The starting design is a 63-residue minibinder modelled with two helices against its target, a YokE-like PH domain-containing protein from Cystobacterineae.

Target sequence: MIRLSAQQKVQRLLRVFTRGGGPGERTRSFEDFPVEVQGQLLELARLREGELPVLACVLEEARWVLLTTNRVVIRRVEGVREVDWGELKDATTDGLHVDAALASGARGKLALNRLKLVRHEGEAVELELEAGPPFFGMWNALKAVASPHSPNWTQ

Starting binder sequence: MSRRGRSREEREQREFQRILREAKRRARRRGFTRQQASEAIAGAVFFSDDLEALKRELRRRIR

On binder helix 1, Q13 and Q17 hydrogen-bond to the target backbone around A103, F16 and L20 supply nonpolar packing, and K24 forms a salt bridge with target D99. On helix 2, binder E39 and A42 rest on target W139, while binder V45 and F46 meet target K109. Every structure and every effect on binding described here comes from computational prediction, not from measurement.

## Variant 1: E39G and F46A

Problem: What happens when two helix 2 side chains shrink through E39G and F46A?

Solution: Predicted binding is reduced, and the binder has no reliable placement. Glycine cannot keep the glutamate's salt bridge to target K143, and alanine lacks the ring that lay against target P133 and F136. Either loss could be responsible.

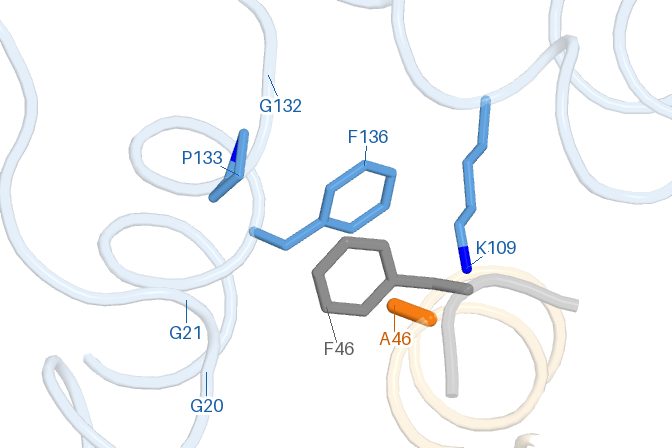
F46A near target K109, P133 and F136, with the old side chain gray, the new one orange and target residues blue. Each close-up shows one of several predicted models, with close polar atoms joined by dashes; only those that persist from model to model count as bonds in the text.

## Variant 2: E39Y and I41T

Problem: How does the starting design respond to E39Y and I41T, both in helix 2?

Solution: The variant underperforms in silico, and its position is uncertain. Tyrosine removes the charge that paired with target K143, whereas binder I41 only grazed target L102. That makes position 39 the likelier cause, though the replacements are not separated.

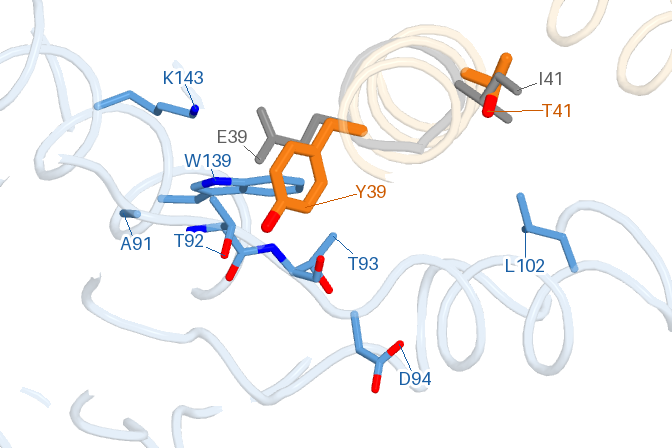
E39Y and I41T laid onto the earlier pose, near target T92, L102, W139 and K143.

## Variant 3: Q35S and E39D

Problem: Q35S and E39D shorten two polar side chains on helix 2. What follows?

Solution: Predicted affinity is much higher, and this becomes the best design so far. Binder D39 keeps the contacts with target W139 and K143, adds packing against T92, and hydrogen-bonds to the backbone and side chain of T93, although the like charge of target D90 remains close. Binder S35 settles against target T92, which glutamine only brushed, and binder S38 trades packing on target V98 for a hydrogen bond to T93. The shorter pair seems to fit this stretch more closely, but neither replacement can take sole credit.

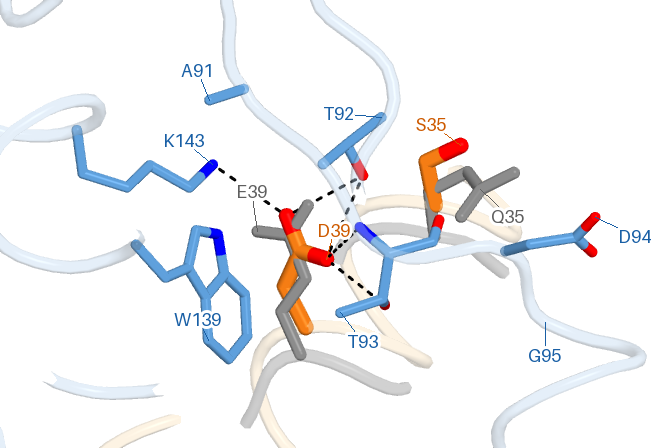
E39D and Q35S beside target T92, T93, W139 and K143.

## Variant 4: Q17F

Problem: With S35 and D39 carried forward, what does Q17F do on helix 1?

Solution: It is predicted to be severely damaging, and no dependable binding arrangement emerges. Binder Q17 hydrogen-bonded to the backbone of target L102 and A103. A phenyl ring has no donor to offer, so the lost bonds, perhaps with the added bulk, plausibly explain the result.

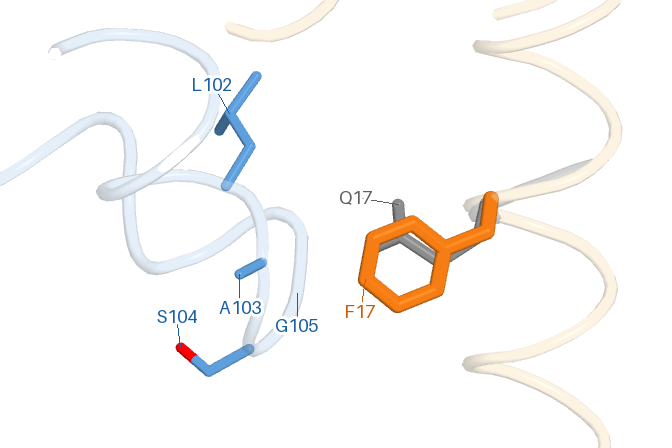
Q17F superimposed on the earlier pose, beside target L102 and A103.

## Variant 5: F46Y

Problem: F46Y adds a hydroxyl to a ring late in helix 2. Does it matter?

Solution: The replacement is expected to enhance affinity and is kept. Like phenylalanine, binder Y46 lies against target K109, P133 and F136 and bonds to K109 through its backbone. Packing against target G21 disappears and the hydroxyl gains no evident partner, so the contacts do not explain the gain.

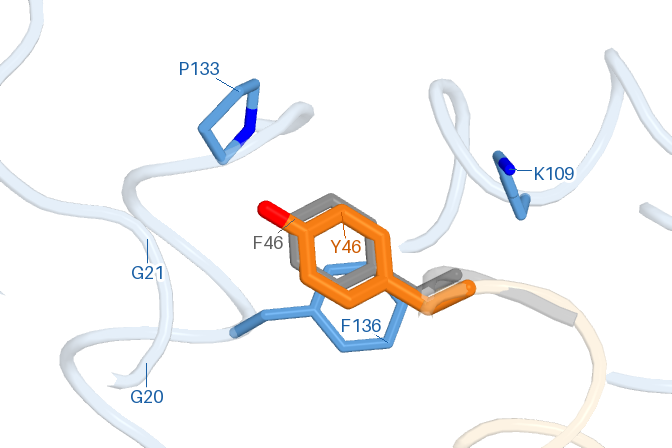
F46Y among target G21, K109, P133 and F136.

## Variant 6: E9I and A42Q

Problem: What comes of pairing E9I in helix 1 with A42Q in helix 2?

Solution: Predicted affinity is far lower, and the binder cannot be placed with confidence. Binder E9 had no lasting target contact, but A42 sat against target V98 and W139. Glutamine may be too long and polar for that space, although an effect of E9I cannot be excluded.

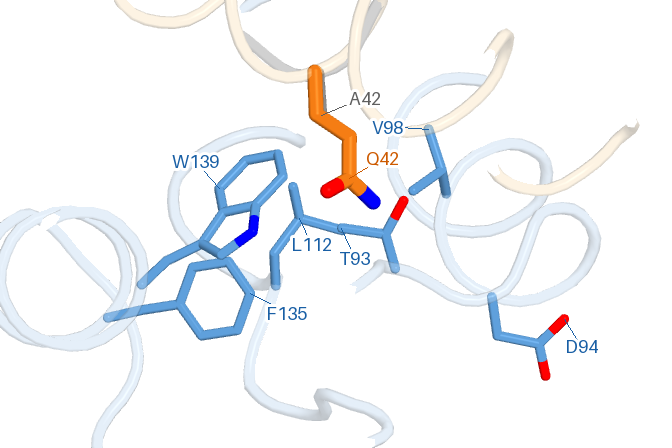
A42Q laid onto the earlier pose, near target V98, L112 and W139.

## Variant 7: K24I and D39R

Problem: K24I removes a charge from helix 1, and D39R reverses one on helix 2. How does the variant fare?

Solution: It underperforms badly in silico, with no well-defined complex. Neither original salt bridge can survive: isoleucine cannot pair with target D99, and arginine would bring a positive charge toward target K143. Both changes may contribute.

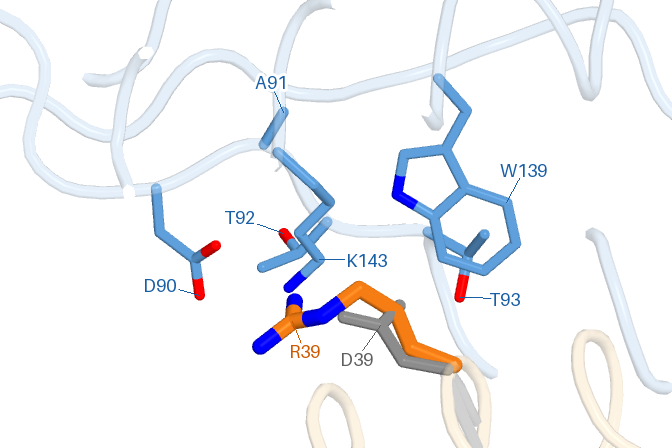
D39R overlaid on the earlier pose, with target D90, T93, W139 and K143.

## Variant 8: D39H and Y46F

Problem: What if D39H accompanies Y46F, which restores the original ring?

Solution: Predicted binding is sharply reduced. Binder H39 leans on target F136, W139 and K143 and hydrogen-bonds to N140, but the aspartate's salt bridge and its bonds to target T93 are gone. Binder S38 also loses T93, and new bonds from binder S35 to target D90 and T92 evidently do not compensate. Binder F46 keeps similar packing, though it undoes an earlier gain.

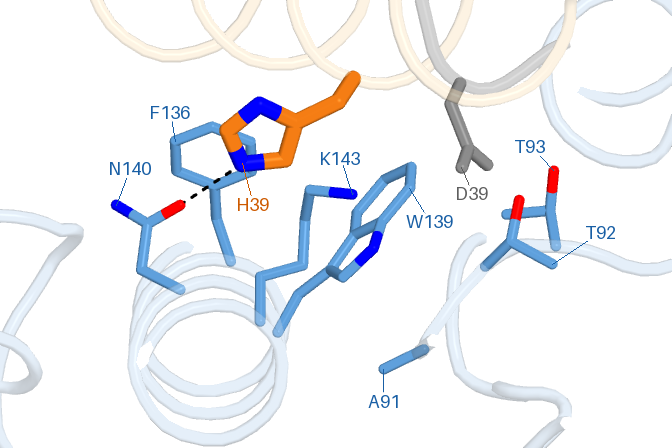
D39H with target T93, F136, W139, N140 and K143.

## Variant 9: Q13T and D39W

Problem: How do Q13T on helix 1 and D39W on helix 2 affect the design?

Solution: Together they are expected to reduce affinity greatly, and the binder's placement becomes unreliable. Tryptophan puts a large neutral ring where a small carboxylate linked target T93 and K143. Threonine may also be too short to reach the backbone of target A103 as glutamine did.

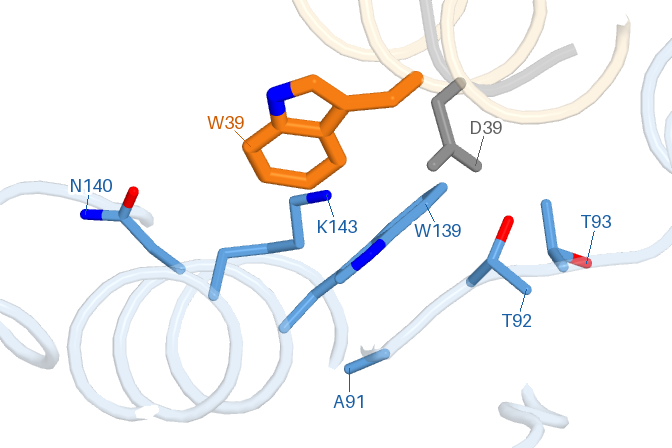
D39W near target T92, T93, W139 and K143.

## Variant 10: Q13E and D39E

Problem: What is the effect of glutamate on both helices, through Q13E and D39E?

Solution: The pair is predicted to be highly damaging. Binder E39 retains the salt bridge to target K143 but loses the bonds to T93, suggesting that length matters as well as charge. Binder E13, lacking the amide donor, loses its bond to target A103 and only skims that region.

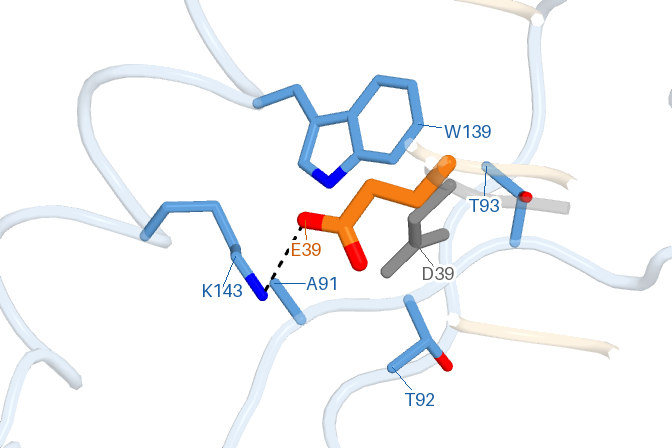
D39E alongside target T92, T93, W139 and K143.

## Variant 11: S38Y and F47Q

Problem: Helix 2 gains one ring and loses another through S38Y and F47Q. What is the net result?

Solution: Predicted binding is improved, and both replacements join the best design so far. Binder Y38 gives up serine's bond to target T93, but spreads over target G95, V98 and D99 and hydrogen-bonds to D99. Binder F47 hardly reached target G20, and Q47 has no steady partner. Elsewhere, the backbone of binder S48 gains a bond to target K109, while binder A42 leaves target V98. The tyrosine is the more visible explanation, but it is not tested alone.

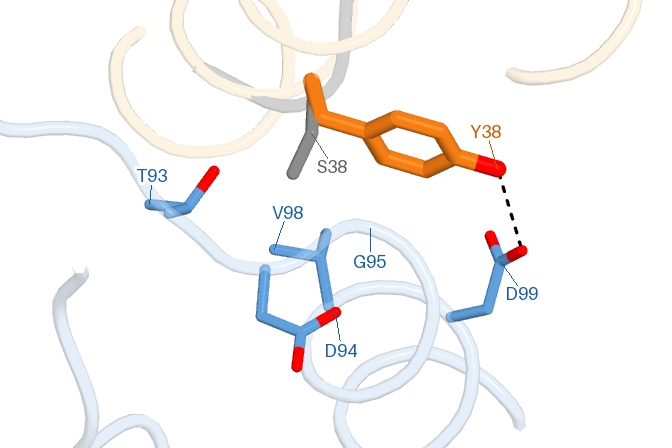
S38Y beside target T93, G95, V98 and D99.

## Variant 12: F16Y and D39H

Problem: With Y38 and Q47 in place, what do F16Y on helix 1 and D39H on helix 2 bring?

Solution: Predicted affinity is much lower, and the binder shifts. Binder Y16 keeps the packing against target L102, G105 and A106, while H39 again exchanges the bonds to target T93 and the salt bridge for a bond to N140. Binder Q17 also loses its bond to target A103. The repeated pattern points toward histidine as the main cause.

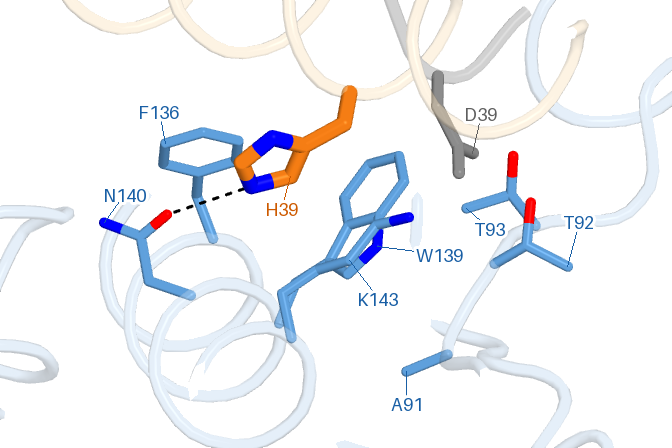
D39H amid target T93, F136, W139, N140 and K143.

## Variant 13: F16Y and A42W

Problem: How does F16Y fare when its helix 2 partner is A42W?

Solution: This variant strongly underperforms in silico, leaving no trustworthy pose. The methyl group of binder A42 sat directly against target W139, where an indole probably cannot fit. This agrees with the A42Q variant, although both carry a second replacement.

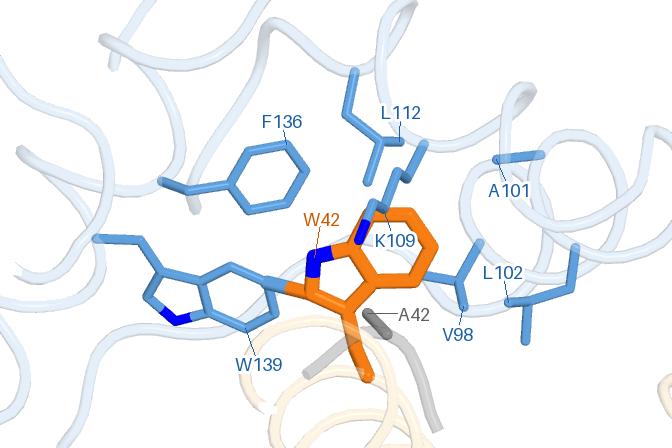
A42W near target V98, L102, F136 and W139.

## Variant 14: D39R and Y46F

Problem: What results from combining D39R and Y46F on helix 2?

Solution: The combination is expected to reduce affinity markedly, and the binder adopts a different pose. Binder R39 hydrogen-bonds to target N140 and touches K143 and A144, while binder F46 moves to another patch, including target L13, W85 and V145. Phenylalanine occupied the original site in earlier designs, so the arginine more likely drives the move.

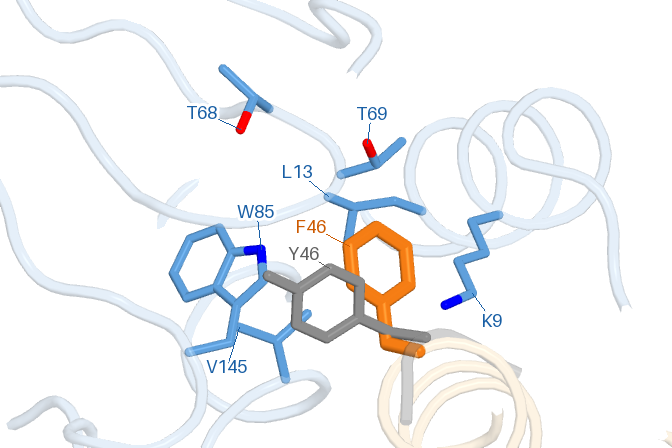
Y46F with the old binder laid onto the new pose, near target K9, L13, T69, W85 and V145.

## Variant 15: F16Y and S35D

Problem: What happens when F16Y comes with S35D, an extra acid on helix 2?

Solution: Predicted binding is reduced. Binder D35 stays against target T92 and gains a salt bridge to K116. However, binder Y16 keeps only target A106, losing L102 and G105, and binder Q13 loses a bond to the backbone of target G105. Looser helix 1 contacts may outweigh the new charge pair, but either replacement could be at fault.

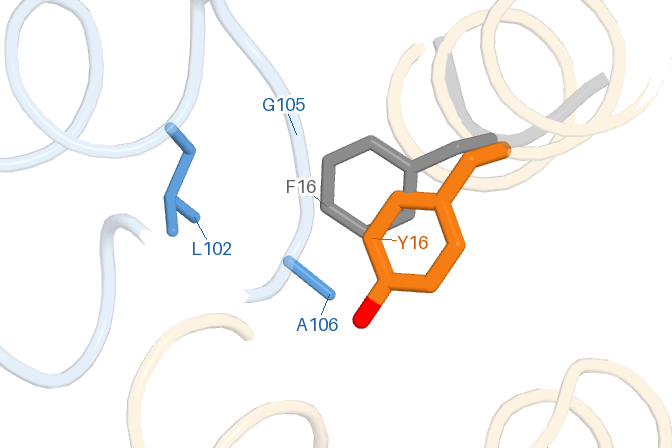
F16Y next to target L102, G105 and A106.

## Variant 16: G43E

Problem: G43E gives a helix 2 glycine an acidic side chain. How does the design respond?

Solution: Predicted binding is essentially unchanged, so the replacement is not kept. Glycine scarcely met target W139, whereas glutamate rests on it and pairs with target K143. Binder S35 loses its contact with target T92 as binder D39 gains a bond there. Because D39 already engages K143, a second acid may add little.

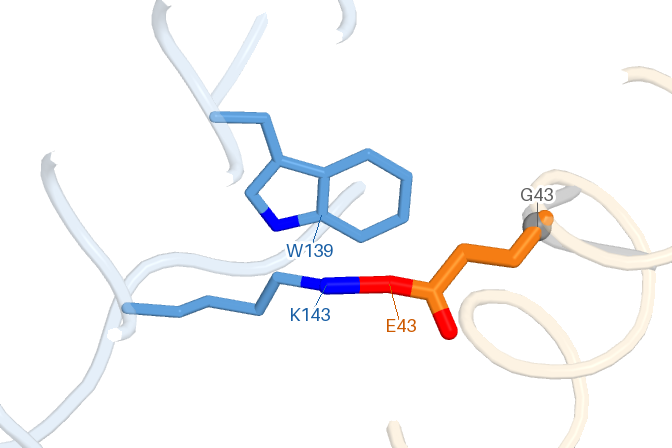
G43E beside target W139 and K143.

## Variant 17: Q13M

Problem: What does the nonpolar replacement Q13M do on helix 1?

Solution: It is predicted to be tolerated, with no clear gain, and is not carried forward. Glutamine hydrogen-bonded to the backbone of target A103 and G105, while methionine simply lies against S104 and G105. Packing by a flexible chain of similar length may offset the missing bonds.

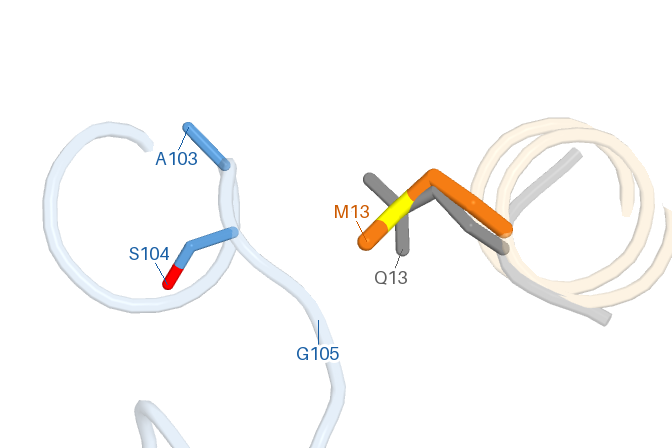
Q13M near target A103, S104 and G105.

## What the target wants from a binder

The best design overall is variant 11, which carries Q35S, S38Y, E39D, F46Y and F47Q. Its interface is confidently modelled, and its predicted affinity is far higher than that of the starting design.

Final binder sequence: MSRRGRSREEREQREFQRILREAKRRARRRGFTRSQAYDAIAGAVYQSDDLEALKRELRRRIR

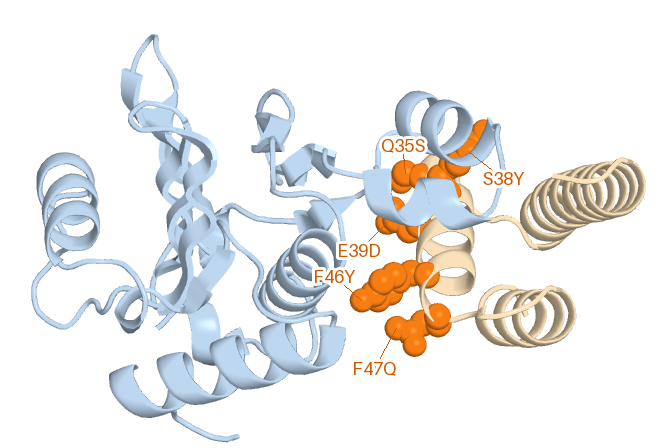
The final complex, with the target pale blue, the binder pale orange and side chains that differ from the start as orange spheres.

On binder helix 2, the predictions favor a short acid at position 39, where aspartate joins target T92, T93, W139 and K143. Around it they favor serine at 35, tyrosine at 38 reaching target D99, and a small residue at 42 against target W139. Tyrosine is preferred to phenylalanine at 46, which meets target K109 together with binder V45 and the backbone of S48.

On helix 1, they favor glutamine at 17 for bonding to the target backbone. Binder F16 and L20 cover target L102, and binder K24 pairs with target D99, though none of these three is tested alone. Position 13 accepts methionine as well as glutamine.

The predictions argue against phenylalanine at binder position 17, bulky residues at 42 and exchanging the aspartate at 39, even for glutamate, although the last two lessons rest on paired replacements. They also caution against trusting an extra salt bridge, since neither variant that adds one improves predicted binding.